# Mutating a nanobody against the ATP synthase epsilon chain

The surface this nanobody covers is a patch of strands and loops on the ATP synthase epsilon chain of Pelagibacter ubique, with hydrophobic side chains flanked by acidic ones. All structures and binding effects here are computed predictions, not laboratory measurements.

Target: MSEEFKIEIVNPEKSFLSKEDVTEVVVPAFEGEMGILKDHISIISFLKPGIIKIFSKSGEDNYYVEDGIVEFKNNNLSVLTSSIFNIKDIDKDKISELLTQAEENSKNSDITDQNKYLVDQKIDVLKTLN

Starting nanobody: QVQLVESGGGLVQAGGSLRLSCAASGRTSSIIAVGWFRQAQGKEREFVATIIWLFGRTYYTNSVKGRFTISRDDATNTVYLQMNSLKPEDTAIYYCAANTRRGRFNVAEPEYYDYWGQGTQVTVSS

Structure prediction before any mutation:
Amino acid sequence: MSEEFKIEIVNPEKSFLSKEDVTEVVVPAFEGEMGILKDHISIISFLKPGIIKIFSKSGEDNYYVEDGIVEFKNNNLSVLTSSIFNIKDIDKDKISELLTQAEENSKNSDITDQNKYLVDQKIDVLKTLN
Amino acid sequence: QVQLVESGGGLVQAGGSLRLSCAASGRTSSIIAVGWFRQAQGKEREFVATIIWLFGRTYYTNSVKGRFTISRDDATNTVYLQMNSLKPEDTAIYYCAANTRRGRFNVAEPEYYDYWGQGTQVTVSS
């Protein structure tokens, strides 16, 4: 209890995950992986495609995300994301589908420099899962 | 390059309302957040409210919660600050500011905003 805090992950309108016995969360922030522990300073951070790692006494749970906002305040970690999958549940066919979509988006002539960076990061992460 | 132009300031009686506008132009697709700051005479610039483009998440300083509402119109690239139940202590120059850099972001700290408007005066008479 003394070293534990709460995480809530939402797909803007509904809860995806709520867990109260968390000891550390590692998020794929733009500056690099950022570890969050109890009593971490209040912060907002933007996520890039990558893996959220949730540590608790019961072990480690890993989730693939493509975007998001992380807010830590009052020992509550809130993650808002439009695209999240449990690594244990994602299969090769789904990874291949996501890769194909990302590679097509990377070729889109209307894509901004920032969005191309994010799509290329998504491709890199998805290749590590394949 | 992002340019920000504030409007909607003026003189209003206590208890009244004003709506400030912040019109953004230039490379507006790079904007990830727009906030309002205010500076009263003889005081430091202070945070009022911010809206983040992703999911439309909003933040307010405590003294304005319930009275001020920040909102955004994507079609016109304009951010609004609706100010209700105004008090004399709300008198200040109001500045619009934009953050275009992804990374760590403290909405209350001016250093995280890389573009600023020239400000609009709001005066609330007693």
């Amino acid at each position: 209890m003394s070293e534990e805090f709460k995480i809530e992950i939402v797909n803007p309108e509904k809860s995806f995950l709520s867990k109260e016995d968390v000891t550390e969360v590692v998020v794929p922030a733009f500056e690099g992986e950022m570890g969050i522990l109890k009593d971490h300073i209040s912060i907002i951070s933007f996520l890039k495609p990558g893996i959220i790692k949730i540590f608790s006494k019961s072990g480690e749970d890993n989730y693939y995300v493509e975007d998001g906002i992380v807010e830590f305040k009052n020992n509550n970690l809130s993650v808002l994301t439009s695209s999240i999958f449990n690594i244990k549940d994602i299969d090769k066919d789904k990874i291949s589908e996501l890769l194909t979509q990302a590679e097509e988006n990377s070729k889109n002539s209307d894509i901004t420099d920032q969005n191309k960076y994010l799509v290329d990061q998504k491709i890199d992460v998805l290749k590590t899962l394949n | 390059q992002v340019q920000l132009v504030e409007s909607g300031g003026g003189l209003v009686q206590a208890g009244g309302s004003l709506r400030l506008s912040c019109a953004a132009s230039g490379r507006t697709s790079s904007i990830i957040a727009v906030g309002w700051f205010r500076q009263a005479q003889g005081k430091e610039r202070e945070f009022v409210a911010t809206i983040i483009w992703l999911f439309g998440r909003t933040y307010y300083t405590n003294s304005v919660k319930g009275r001020f509402t920040i909102s955004r119109d994507d079609a016109t690239n304009t951010v609004y600050l609706q100010m209700n139940s105004l008090k004399p202590e709300d008198t200040a120059i109001y500045y619009c500011a934009a953050n275009t850099r992804r990374g760590r972001f403290n909405v209350a700290e001016p250093e995280y905003y890389d573009y600023w408007g020239q400000g609009t005066q709001v005066t609330v008479s007693s």

Residues are numbered sequentially along each chain, not by an antibody scheme. Mutations are always in the binder, and each mutant is compared with the template, the best design so far.

## I32L and R57K

Q: How do I32L and R57K affect affinity for the target?

A: There is no discernible predicted effect, so the starting design remains the template. In CDR1, L32 rests on target F46 as isoleucine does. In CDR2, K57 preserves the salt bridge to target E71 but gives up arginine's contact with target L80. Both mutations conserve the side chain's chemistry, which may explain the even result.

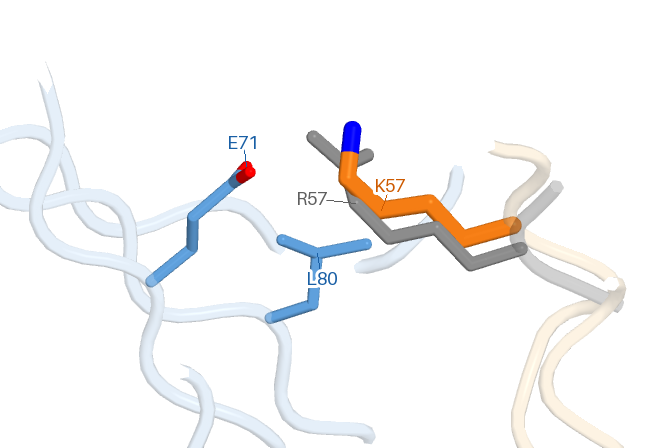
R57K beside target E71 and L80, with the old side chain gray, the new one orange and target residues blue. Only one of the repeated predictions is pictured each time, with dashes for its possible hydrogen bonds; only those that persist from model to model count as bonds in the text.

## F55L, T100V and R104F

Q: Do F55L, T100V and R104F make a stronger binder, a weaker one, or no change?

A: A much weaker binder is predicted, with no reliable bound position, and the template stands. F55 in CDR2 normally covers target P12, I69, L80, T81 and S82, a patch leucine may be too small to fill. In CDR3, T100 only grazes target Q114, while R104 touches target I43 and makes a backbone hydrogen bond with target E31. Their separate effects are unknown.

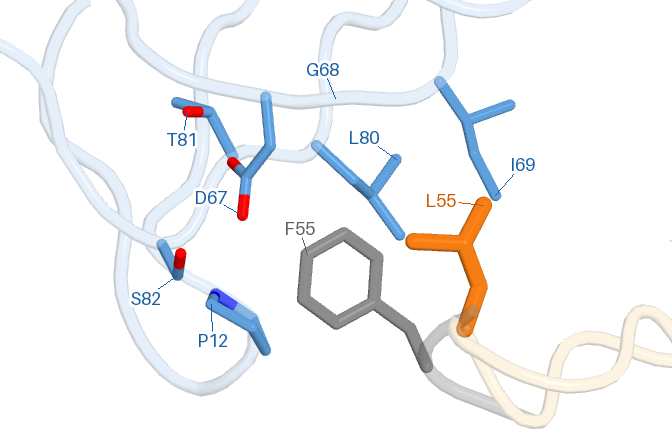
F55L, overlaid on the template's pose, near target P12, I69, L80, T81 and S82.

## I32L, L54K and R102P

Q: I32L, L54K and R102P would impair recognition of the target. True?

A: Not true; predicted recognition improves, and this mutant becomes the template. L32 stays on target F46. Position 54 in CDR2 trades packing on target G68 and I69 for a salt bridge to target D67, while binder I52 and F55 pick up target I69 and G68, respectively. P102 keeps arginine's contact with target F30 and adds Q114. The new charge pair and a stiffer CDR3 are both plausible contributors.

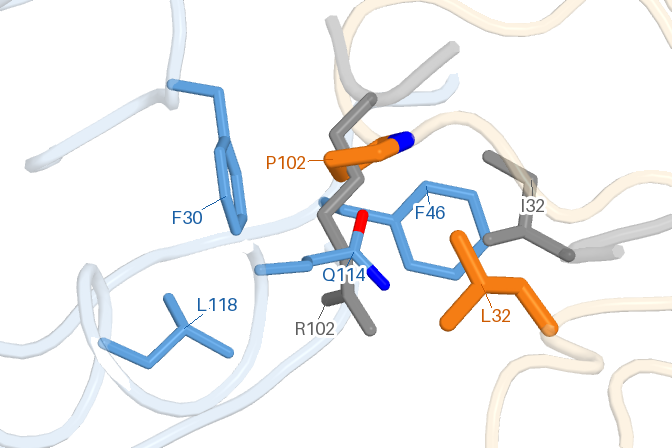
R102P and I32L with target F30, F46, Q114 and L118.

## L32Y and K54R

Q: What do L32Y and K54R do to affinity?

A: Predicted affinity falls sharply, and both are discarded. The mutant has no dependable placement on the target. Tyrosine may be too bulky for leucine's place against target F46. Arginine keeps the charge that pairs K54 with target D67, but its broader tip may fit differently.

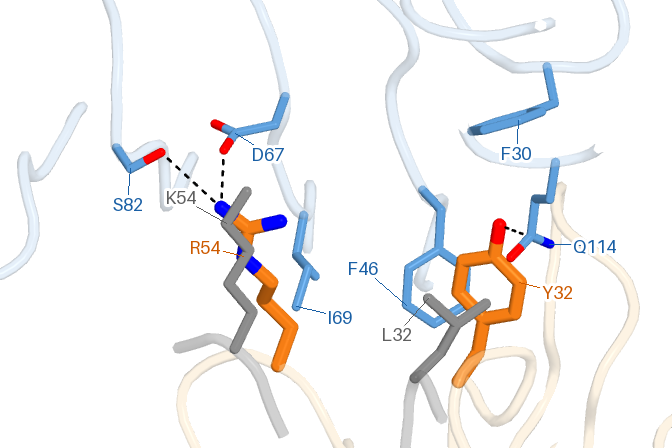
K54R and L32Y with target F30, F46, D67 and I69.

## R104Y and F105L

Q: Where do R104Y and F105L belong: stronger, weaker or unchanged?

A: Weaker, by prediction, so the template stays. Y104 retains the backbone hydrogen bond with target E31 and adds contact with target I43. Like F105, L105 pairs its backbone with target I44 and lies against target F46. These contacts do not explain the decline, though losing a positive charge near E31 or a ring beside F46 could.

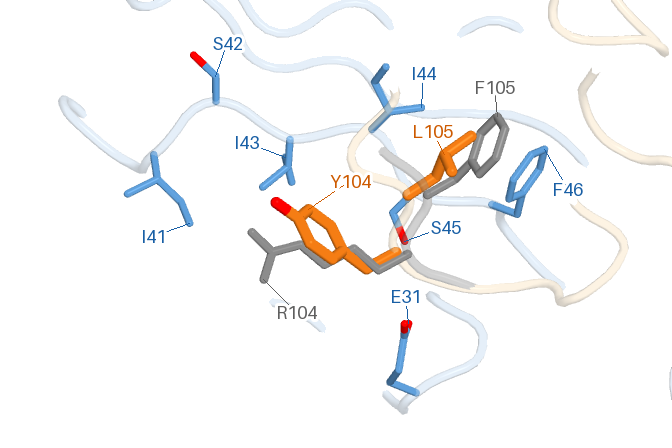
R104Y and F105L with target E31, I43, I44 and F46.

## S30L and F105H

Q: Is it true that S30L and F105H would impair recognition?

A: True; predicted recognition is badly impaired, no convincing complex forms, and neither is kept. S30 in CDR1 has no lasting target contact, which makes position 105 the likelier cause. Histidine offers a smaller, more polar ring where phenylalanine meets hydrophobic target F46.

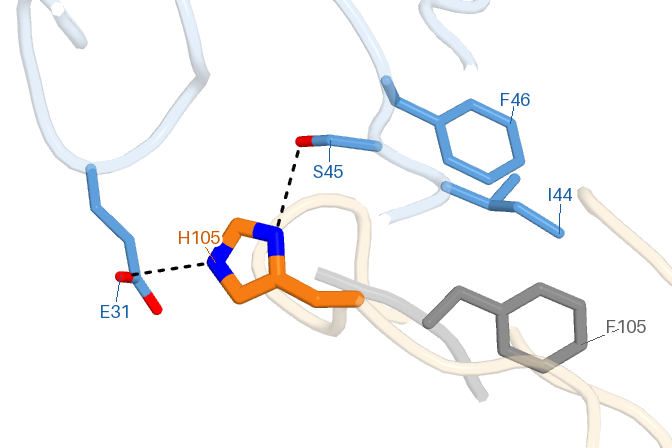
F105H beside target E31, I44, S45 and F46.

## F55D and F105E

Q: How does affinity respond to F55D and F105E?

A: It drops steeply in the model, which cannot place the mutant with confidence, so the template holds. F55 covers target G68, I69, L80 and T81, and F105 lies on target F46. Acids here would be costly to bury and might be repelled by the target's own acidic residues.

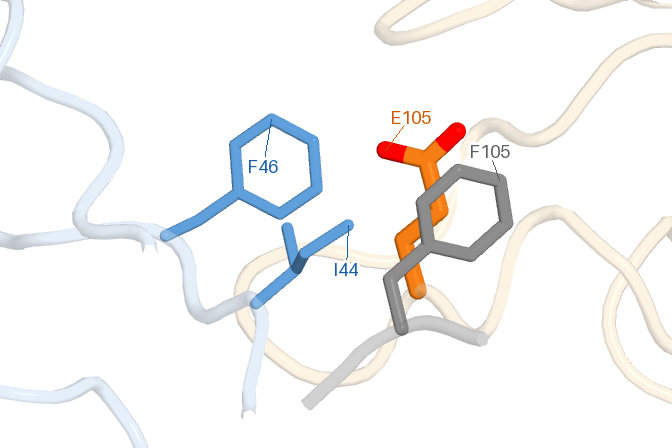
F105E, overlaid on the template's pose, beside target I44 and F46.

## I52L and R57Y

Q: Sort I52L with R57Y: stronger, weaker or no change?

A: Far weaker in the prediction, with no settled pose; both are dropped. I52 in CDR2 touches target F46 and I69, where leucine's different branching could spoil the fit. Tyrosine at 57 cannot reproduce arginine's salt bridge to target E71. Either change could be responsible.

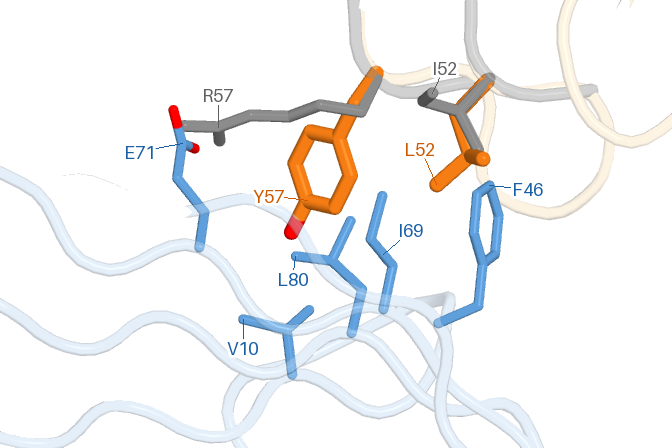
R57Y and I52L, overlaid on the template's pose, with target F46, I69, E71 and L80.

## L32I and Y59P

Q: L32I and Y59P would harm recognition. True or false?

A: True; modelled recognition suffers heavily, the bound position becomes uncertain, and the template is unchanged. L32I restores a residue that sits on target F46 in the starting design, so suspicion falls on Y59P. Proline removes the ring lying against target I44 and E71 and may distort the backbone at the end of CDR2.

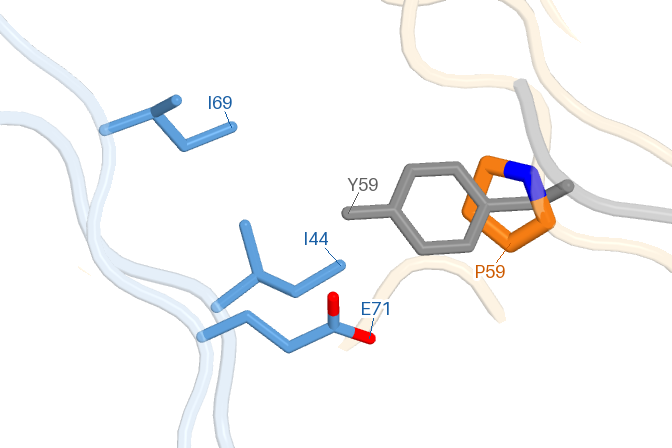
Y59P near target I44, I69 and E71.

## R57K and N99H

Q: What is the effect of R57K and N99H on affinity?

A: Predicted affinity increases, giving a new template. K57 maintains both the salt bridge to target E71 and the contact with target L80. In CDR3, N99 only brushes target F46, whereas H99 presses against it, and binder F105 gains packing on target I44. R57K appeared earlier in a neutral mutant, so the histidine ring is the likelier source, although it is not tested alone.

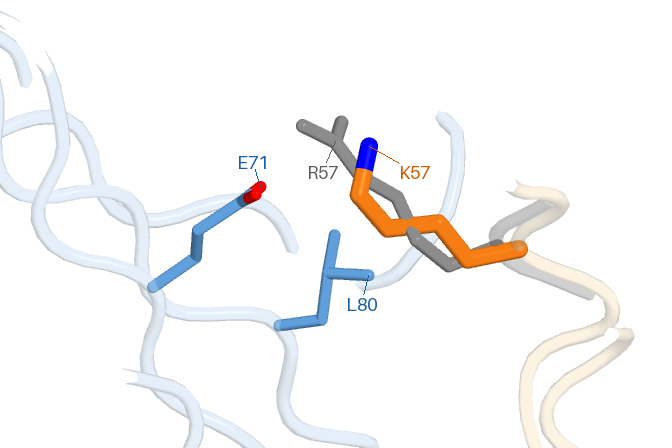
R57K beside target E71 and L80.

## F55L and R104F

Q: Is the mutant with F55L and R104F stronger, weaker or the same?

A: Much weaker, the model predicts, and it is set aside. The pair again leaves no trustworthy pose, this time without T100V. Leucine may underfill the patch around target I69 and L80, while phenylalanine removes the positive charge from the residue bonded to target E31.

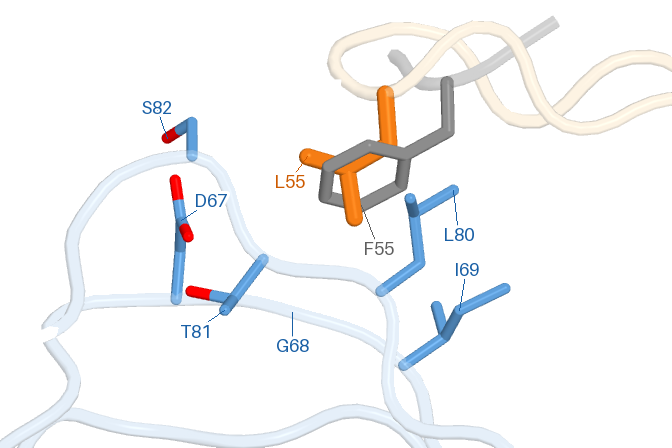
F55L with target D67, G68, I69, L80, T81 and S82.

## K57M and H99D

Q: Would K57M and H99D impair recognition?

A: Yes, severely in the prediction, so the template is retained. M57 touches target I69 and L80 but has no charge to pair with E71. D99 scarcely reaches target F46. Binder G103 also loses its backbone hydrogen bond to F46, and binder F105 its packing on target I44. The added hydrophobic contact at 57 apparently cannot offset these losses.

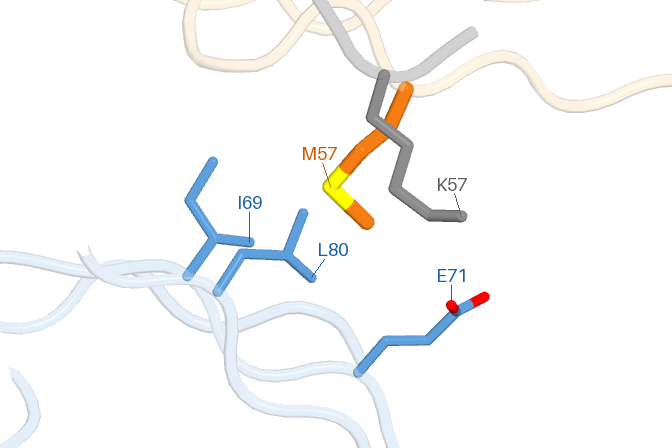
K57M with target I69, E71 and L80.

## K57Y and T100S

Q: How do K57Y and T100S change affinity?

A: Computed affinity decreases greatly, and neither is carried forward. Y57 still touches target L80, but a neutral hydrogen bond replaces the salt bridge to target E71. S100 gives up only a glancing contact with target Q114. Every mutant with an uncharged residue at 57 has fared poorly, suggesting that E71 needs a positive partner.

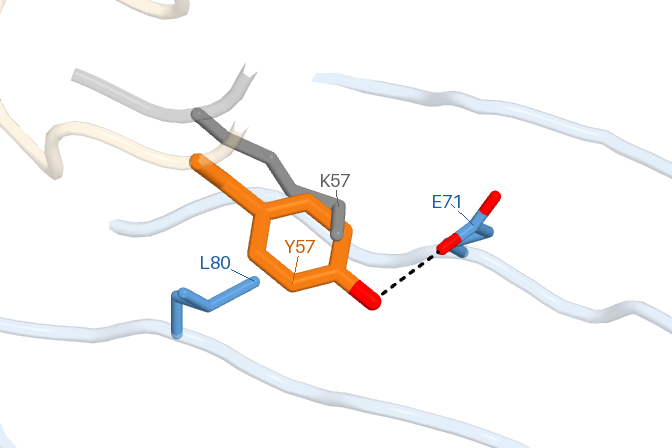
K57Y beside target E71 and L80.

## K54L and R104F

Q: Which bin fits K54L and R104F: stronger, weaker or no change?

A: Far weaker, as predicted, leaving the template in place. L54 returns to target G68 and I69, forfeiting the salt bridge to D67. F104 lies against target E31 and M34 but lacks the backbone hydrogen bond to E31. Binder G103 loses its bond to target F46, and binder K57 its contact with target L80. New packing seems a poor substitute for the lost polar links.

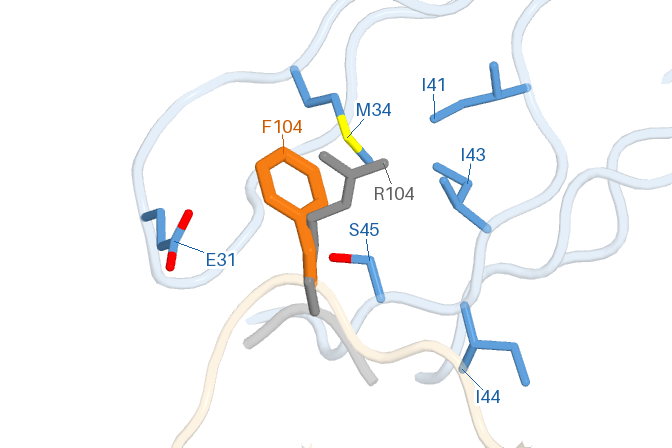
R104F with target E31, M34, I41 and I43.

## T100V and N106E

Q: T100V and N106E would impair recognition. True?

A: Not true; recognition is predicted to improve, and this mutant takes over as the template. V100 loses threonine's faint contact with target Q114, and position 106 in CDR3 has no steady contact before or after. Binder F55 newly touches target D67. These contacts hardly explain the gain, which might come from the shape of the loop.

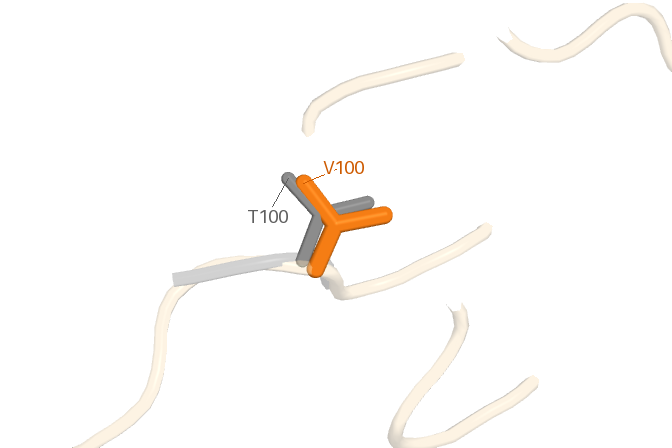
T100V, with no target residue close enough to be drawn.

## I52S and G103R

Q: What happens to affinity with I52S and G103R?

A: Predicted affinity plunges, no credible pose remains, and both are rejected. Serine is probably too small and polar to replace I52 against target F46 and I69. G103 in CDR3 bonds backbone to backbone with target F46, a close approach that may leave no room for arginine.

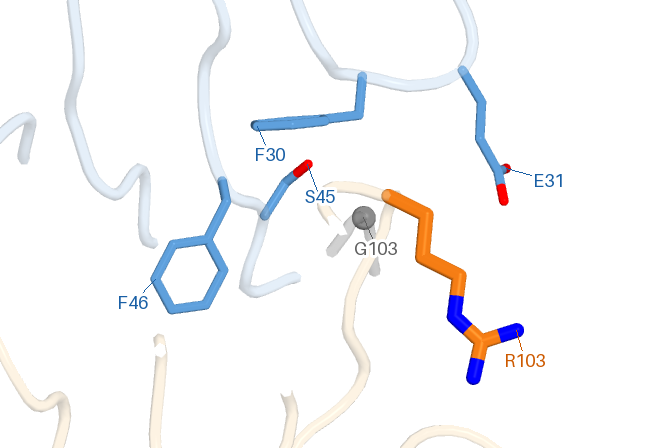
G103R with target F30, E31, S45 and F46.

## F55Y and G103S

Q: Do F55Y and G103S give a stronger binder, a weaker one, or no change?

A: A far weaker one is predicted, so the template stays. Y55 keeps packing on target G68, I69, L80 and T81 and adds hydrogen bonds to target D67 and the G68 backbone. S103, however, loses the backbone bond to target F46, and binder I52 slips off F46 too. Even a small side chain may disrupt position 103, though a cost from tyrosine cannot be excluded.

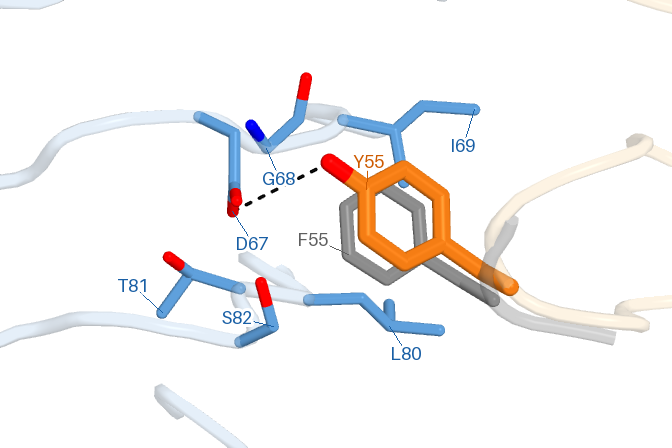
F55Y with target D67, G68, I69, L80 and T81.

## The resulting design

The best design carries I32L, L54K, R57K, N99H, T100V, R102P and N106E. It is predicted to bind far better than the start, with moderate confidence in the modelled interface.

Final nanobody: QVQLVESGGGLVQAGGSLRLSCAASGRTSSILAVGWFRQAQGKEREFVATIIWKFGKTYYTNSVKGRFTISRDDATNTVYLQMNSLKPEDTAIYYCAAHVRPGRFEVAEPEYYDYWGQGTQVTVSS

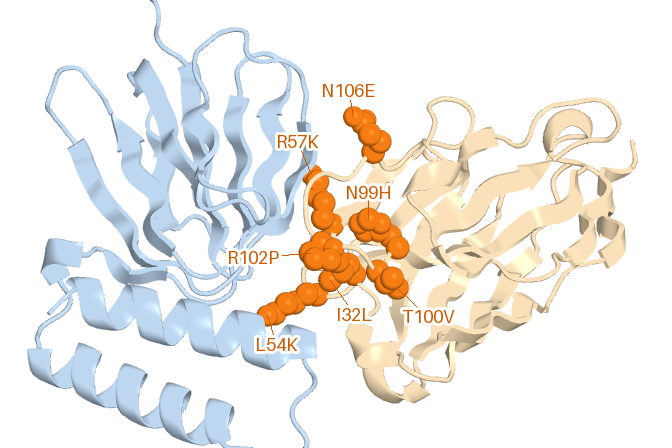
The final complex, with the target pale blue, the binder pale orange and side chains that differ from the start as orange spheres.

## What this target wants

The predictions favor close packing around target F46, supplied by binder L32 (or isoleucine), I52, H99 and F105. They also favor phenylalanine at binder position 55 over target I69 and L80, tyrosine at 59 against target I44, and proline at 102 beside target F30.

Around that core, the favored designs set positive charges against the target's acids: lysine at 54 for D67, and lysine or arginine at 57 for E71. In CDR3, they keep the backbone hydrogen bonds from G103, R104 and F105 to target F46, E31 and I44, respectively.

The predictions argue against acids on the hydrophobic patches, uncharged residues at 57, aromatics at 104, proline at 59, any side chain at 103, and replacing F55 or F105. Because every mutant combines mutations, these preferences for individual positions remain inferences.